# Mutating a nanobody against a UrcA family protein

The target is a UrcA family protein from a Xanthomonadales bacterium.

Target sequence: MTSFRKLAACALLVPVLAMDASAQPLDPDPVVLPLEARTCNLPNAPMRVPPDADFDLLAKAKPGIAEFQQDMLAYRACLDTAGKSDSLSDGNRVALTQAYNYSVEMEERIAEQFNIAVRNYKARQEEAQD

Starting nanobody, numbered sequentially: QVQLVESGGGLVQAGGSLRLACIASGRTSSIATMAWFRQAPGKEREFVAAISLLSGKTYYGESVKGRFTISRDNAKNTVYLQMNRLKPEDTAVYFCAASKTGLILIDEPDRYDFWGQGTQVTVSS

In silico complex, binder last:
Amino acid sequence: MTSFRKLAACALLVPVLAMDASAQPLDPDPVVLPLEARTCNLPNAPMRVPPDADFDLLAKAKPGIAEFQQDMLAYRACLDTAGKSDSLSDGNRVALTQAYNYSVEMEERIAEQFNIAVRNYKARQEEAQD
Amino acid sequence: QVQLVESGGGLVQAGGSLRLACIASGRTSSIATMAWFRQAPGKEREFVAAISLLSGKTYYGESVKGRFTISRDNAKNTVYLQMNRLKPEDTAVYFCAASKTGLILIDEPDRYDFWGQGTQVTVSS
């Protein structure tokens, strides 16, 4: 008998103590500005408006959202100016386009949330009057 | 400065279709949103539809959802309102409006910077 039955080596689950720092949560900020646009400032989001906001909250939020929209207009104008650089690489042109599109999506999402809250408030007022 | 001119209004029988056009001229590169409103006699101005010129997203008033379609022809600086299955209650003056900002408060006339003169739509029963 020349064959050894190897006992199954106990697979000790040795915890690997080396932490891999590559496993981060996905960053919700998908845009990195190129050097040509470093002076362009993405505005901070205005106060959140929940779908059940009452009149006082809607009235408080409205002027901040209007200011945010004007700041976004200025931000996109800044990006357009950066995009006119003759030295702009193809990679940086893509980055400017992504920054522009991100700003549009952010602004329109905030506007939609506010519009929904206003519509829901008006609907509650109509039910109360009936 | 932006000028808006509506066209395509007229008389149509109930169940019919009509297509409105709004031609923008002047400094149109500053416009972010275009919309249609309507006003029937003795009633307040009502939001009909809007389109973002930034994203192409469209928005509709509840009374027209599923029957009306807003669209843009970029080459002609024109926004259209296709109106299908028209009803007598659609009878109104239809106004084109434009704003320099995005779609916040799209159903409030006060946020629109530019207005056309209006075109009459009459739907007979």

All structures and binding effects here are computed predictions, not measurements.

## E108K

What happens when the binder's E108, in CDR3, reverses its charge?

Prediction: The candidate ranks lower than the starting design, which remains the reference. This glutamate has no stable target contact, and with lysine the model cannot place the binder confidently. Charge may matter, but the contacts don't explain the loss.

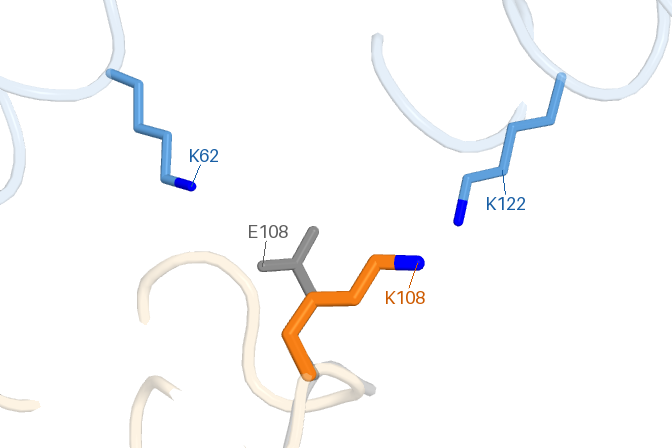
E108K near target K62 and K122, with the old side chain gray, the new one orange and target residues blue. Only one of the repeated predictions is pictured each time, with dashes for its possible hydrogen bonds; the description keeps to bonds found in a majority of the models.

## S55D and G102T

How do aspartate in CDR2 and threonine in CDR3 fare together?

Prediction: The pair is far less likely to bind, by the model. In the reference, S55 hydrogen-bonds to target E108, while G102 only grazes target Q69 and E107. The candidate has no reliable pose, and this comparison cannot separate the two mutations.

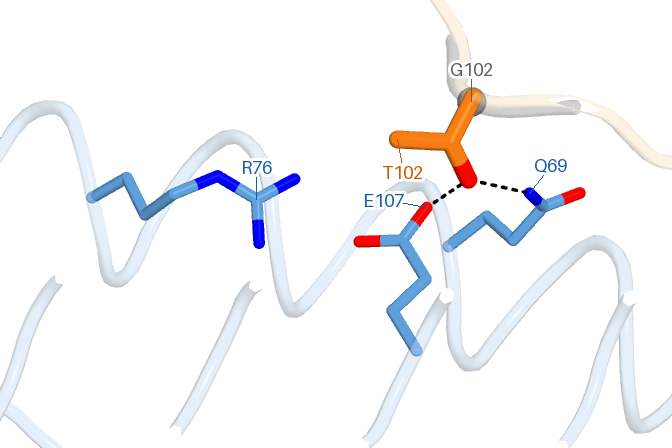
G102T with target Q69, R76 and E107.

## S55D

What does S55D do alone?

Prediction: It ranks far lower, again with an uncertain pose. Replacing the hydroxyl that bonds to target E108 with a carboxylate probably sets two negative charges against each other. S55D is enough to cause a large loss, leaving G102T's own effect unknown.

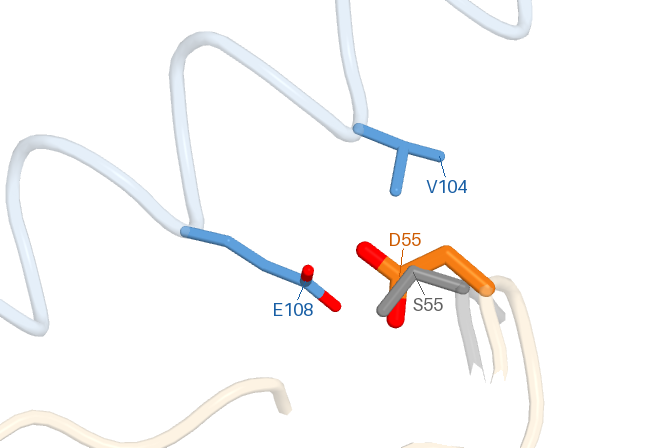
S55D laid onto the earlier design's pose, beside target V104 and E108.

## L105N

What if CDR3's L105 becomes a polar asparagine?

Prediction: The ranking is about level, and the reference stays. Leucine's contacts with target K62, F114 and V118 disappear, but the backbone hydrogen bond to target N115 survives. That bond may matter more than the side chain's packing.

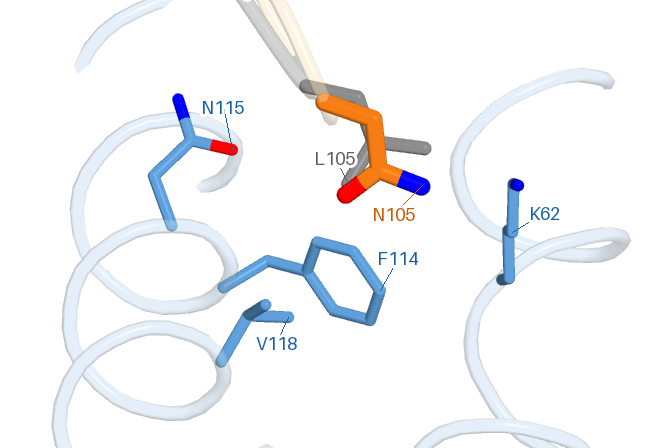
L105N with target K62, F114, N115 and V118.

## G102L and D107E

What comes of enlarging two CDR3 residues at once?

Prediction: The candidate is far more likely to bind, by the model, and becomes the reference. Where glycine made little contact, L102 lies against target V104, E107 and E108, and its backbone hydrogen-bonds to target Q69. The binder's position 107, previously without a stable partner, forms a salt bridge with target R119. Either mutation could contribute.

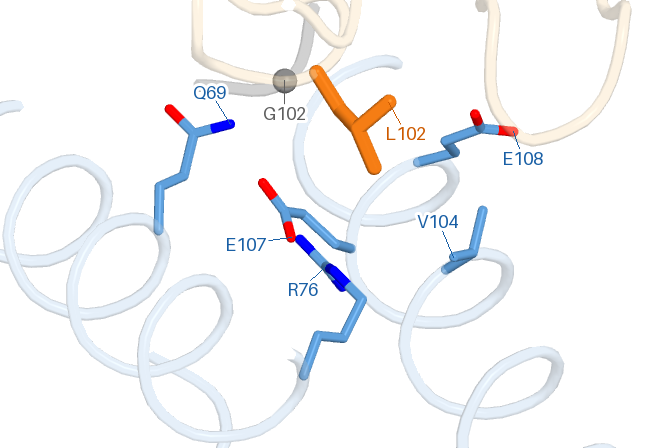
G102L with target Q69, R76, V104, E107 and E108.

## Y59D

How does aspartate compare with CDR2's Y59?

Prediction: It ranks about the same and is not kept. Tyrosine rests against target E112, whereas aspartate forms a salt bridge with target R119. The exchange seems roughly even in this design.

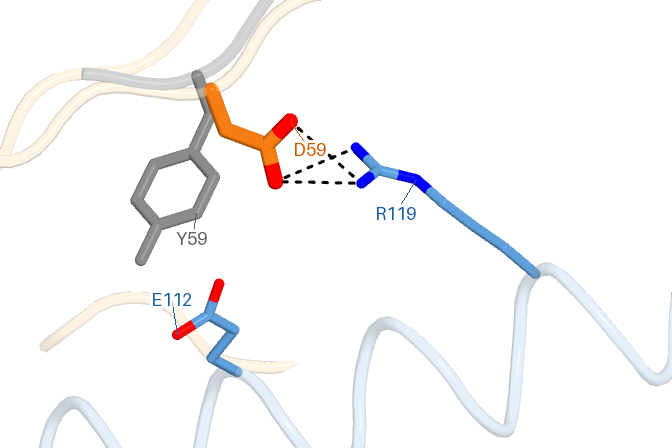
Y59D with target E112 and R119.

## L102A

What happens if the binder's L102 shrinks to alanine?

Prediction: The candidate ranks far lower. Alanine keeps the backbone bond to target Q69 and still touches target E107, but no longer reaches target V104 or E108. A salt bridge between binder E108 and target K122 also disappears. Leucine's bulk probably helps seat the loop, and it stays.

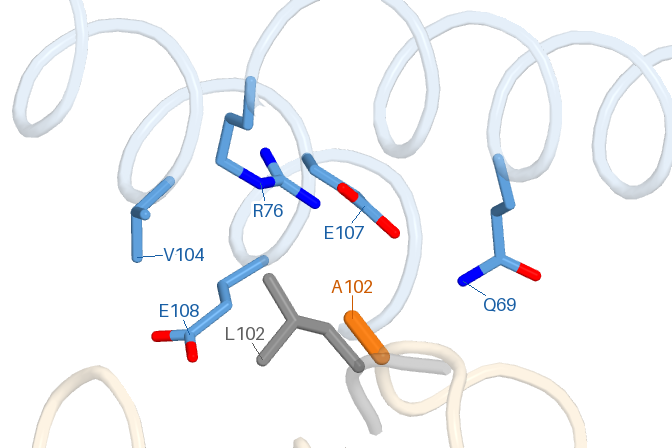
L102A with target Q69, R76, V104, E107 and E108.

## T101H

Does histidine at CDR3 position 101 change the outlook?

Prediction: The ranking hardly moves, so threonine stays. Both residues touch target Q69, and histidine also reaches target L73 and Q70, hydrogen-bonding to the latter. Extra contacts do not necessarily improve predicted binding.

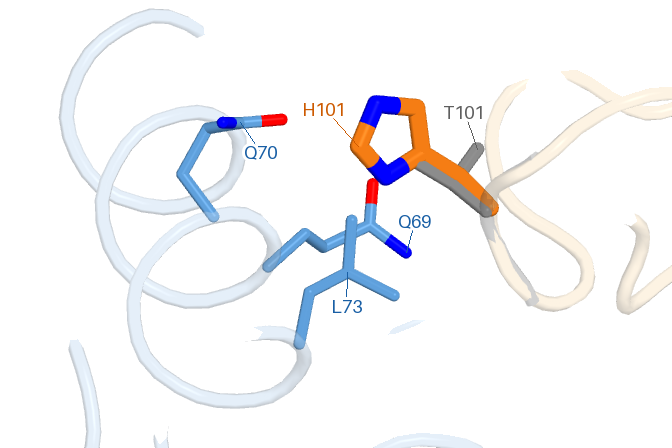
T101H with target Q69, Q70 and L73.

## L105F

How does an aromatic ring fare at binder position 105?

Prediction: Binding is far less likely, by the model. Phenylalanine keeps target K62 and F114 and picks up I65 and A66, but loses V118 and the backbone bond to N115. The tolerated asparagine keeps that bond, which suggests the bulky ring pushes the backbone out of position. Leucine stays.

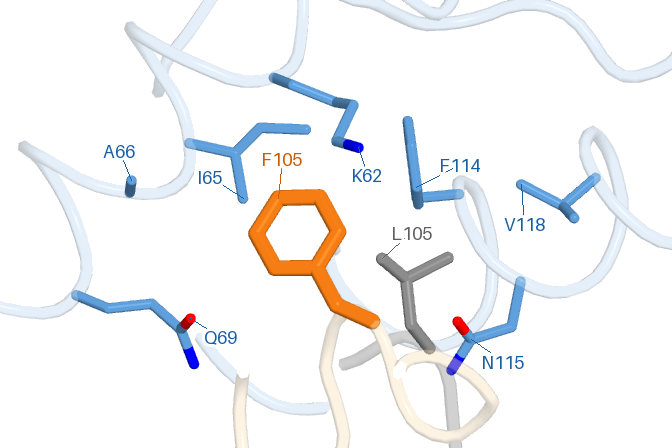
L105F with target K62, I65, A66, Q69, F114, N115 and V118.

## E107P

What does proline do in place of the binder's E107?

Prediction: It ranks far below the reference, and the model finds no dependable pose. Proline removes the charge that pairs with target R119 and also constrains the CDR3 backbone. Either could account for the drop.

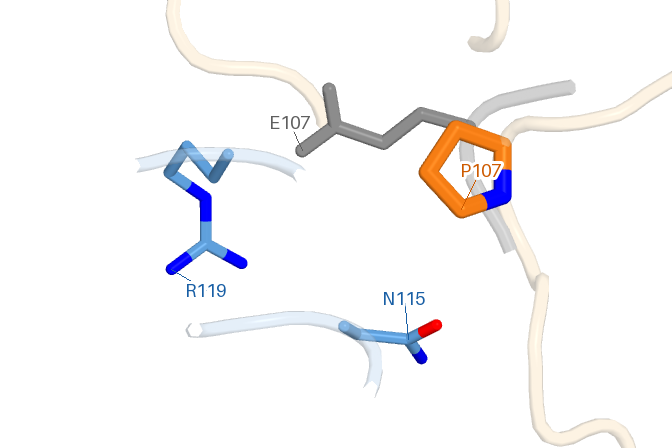
E107P with target N115 and R119.

## L54N and L102R

What if leucines in CDR2 and CDR3 turn polar together?

Prediction: This candidate is far less likely to bind, by the model, and is set aside. In the reference, both leucines touch target V104, and L102 also meets target Q69, E107 and E108. The new pose is uncertain. Lost hydrophobic packing is plausible, but neither mutation is tested alone.

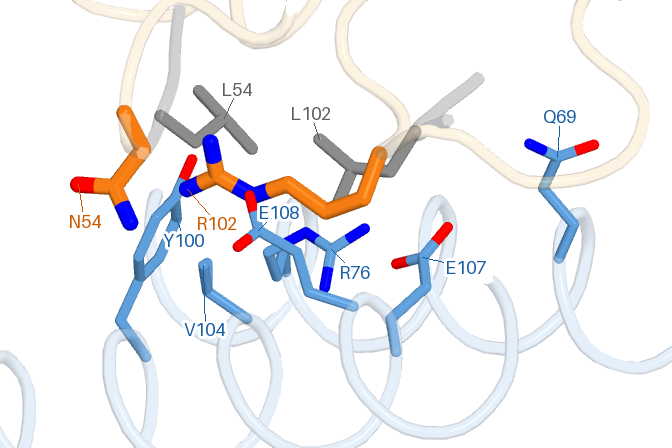
L54N and L102R with target Q69, R76, Y100, V104, E107 and E108.

## S55G

What follows from removing the side chain of the binder's S55?

Prediction: The candidate ranks higher and becomes the reference. Glycine hydrogen-bonds to target E108 through its backbone, replacing serine's bond. Binder K57 now leans on that same glutamate, although L102 loses touch with target V104. Glycine may let CDR2 settle closer without the repulsion expected from aspartate.

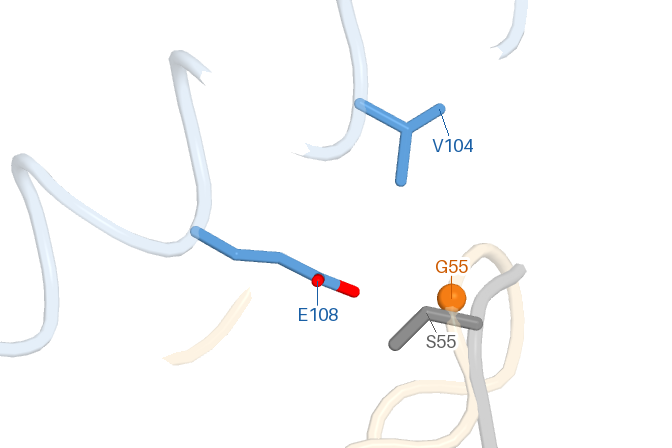
S55G with target V104 and E108.

## Y59D with G55 in place

How does Y59D fare in the current reference?

Prediction: This time it is more likely to bind, by the model, and is carried forward. Aspartate again trades contact with target E112 for a salt bridge to target R119. Now binder S52 also nestles against target E108, and binder K57 against target E112. The benefit appears to depend on glycine at 55, the only difference from the earlier attempt.

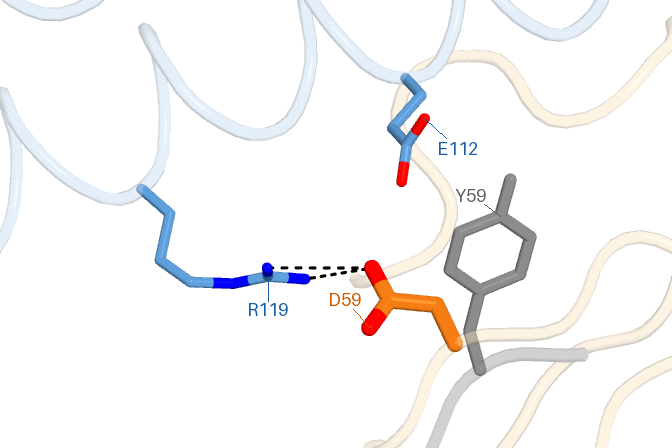
Y59D with target E112 and R119.

## D59E and L103D

What about a longer acid in CDR2 and a new one in CDR3?

Prediction: Together they rank far lower, with no trustworthy pose, so the reference stands. There, D59 pairs with target R119, while L103 touches target E108 and bonds through its backbone to target N115. Aspartate at 103 may repel target E108, but D59E could share the blame.

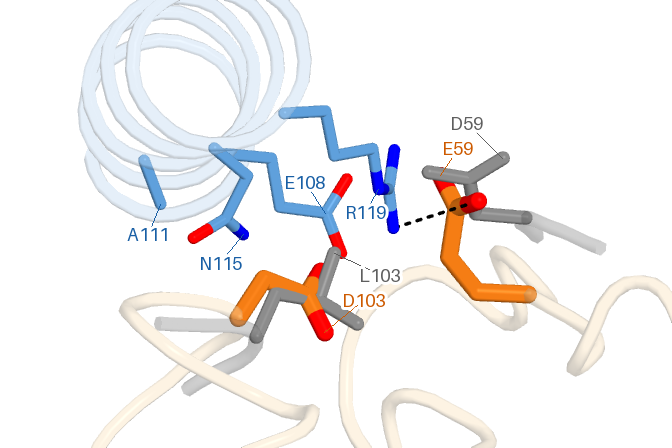
D59E and L103D with target E108, A111, N115 and R119.

## L54I

Does swapping CDR2's L54 for its isomer matter?

Prediction: Isoleucine ranks far lower and is dropped. It still touches target V104, but binder S52 and L103 lose their packing against target E108, and binder I104 loses target Q69. Binder L105 gains target K62. Branching closer to the backbone may shift how both loops sit.

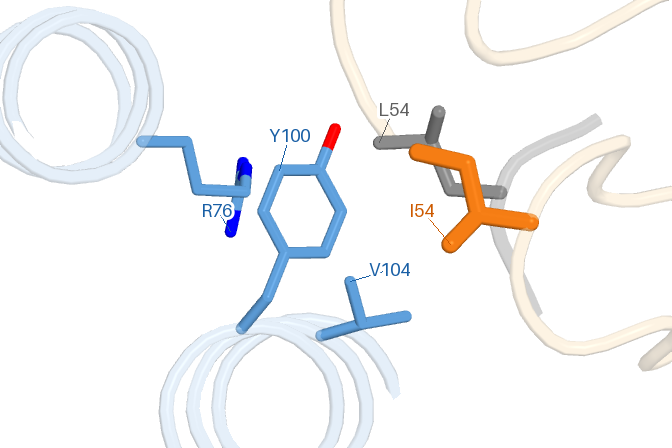
L54I with target R76, Y100 and V104.

## I104Q

What happens when CDR3's I104 becomes glutamine?

Prediction: By the model, binding is far less likely, so isoleucine stays. It contacts target I65, Q69, A111 and F114, of which glutamine keeps only I65 and Q69. Binder L105 trades target V118 for K62, and binder S52 stops packing against target E108. A polar amide probably suits this largely hydrophobic patch poorly.

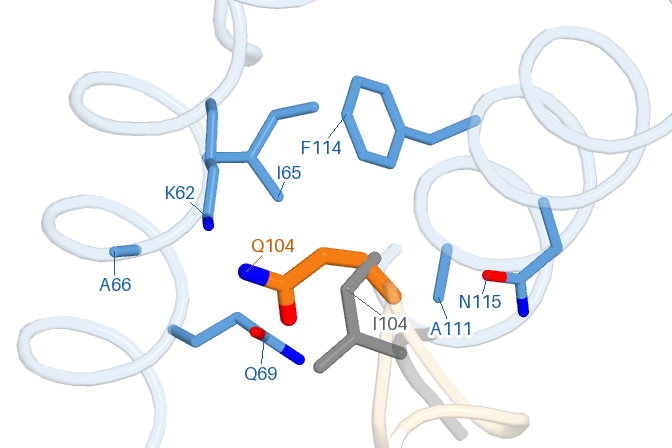
I104Q with target K62, I65, A66, Q69, A111, F114 and N115.

## E107D

What if the binder's E107 reverts to aspartate?

Prediction: The candidate ranks about level, and the reference is unchanged. Both acids form the salt bridge with target R119. Together with L102A, this suggests that G102L supplies most of the earlier paired gain, although the background has since changed.

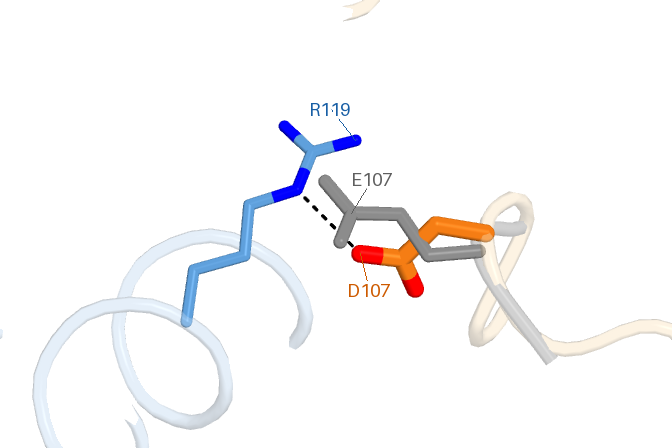
E107D with target R119.

## The final design

The best design carries S55G, Y59D, G102L and D107E. It ranks far higher than the start, and its predicted interface is confident.

Final sequence: QVQLVESGGGLVQAGGSLRLACIASGRTSSIATMAWFRQAPGKEREFVAAISLLGGKTDYGESVKGRFTISRDNAKNTVYLQMNRLKPEDTAVYFCAASKTLLILIEEPDRYDFWGQGTQVTVSS

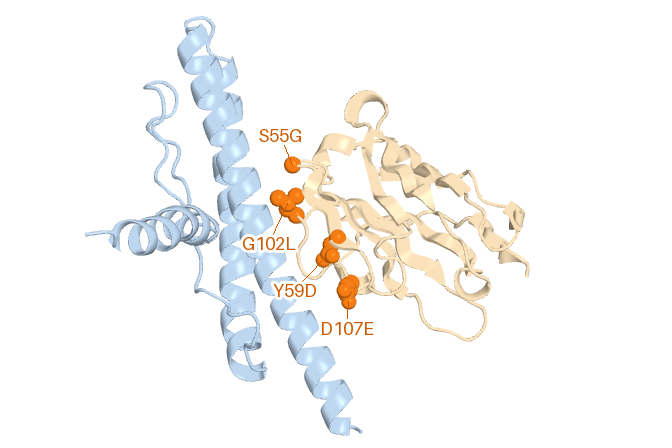
The final complex, with the target pale blue, the binder pale orange and side chains that differ from the start as orange spheres.

## What this target wants

The predictions favor hydrophobic CDR3 side chains against the target's helices: leucine at 102 beside target E107 and E108, and isoleucine at 104 against target I65, A111 and F114. Backbone hydrogen bonds anchor the loop, from binder 102 to target Q69 and from binder 103 and 105 to target N115. Position 105 tolerates leucine or asparagine.

In CDR2, they favor leucine at 54 against target V104 and glycine at 55 beside target E108, which also hydrogen-bonds to binder S52. Around this core, opposite charges pair up: binder D59 and either acid at 107 with target R119, binder E108 with target K122, and binder K57 with target E112. Binder R111 sits near the like-charged target K62, an untested possible weakness.

The modelled results argue against giving the binder isoleucine at 54, aspartate at 55, alanine at 102, glutamine at 104, phenylalanine at 105, proline at 107 or lysine at 108.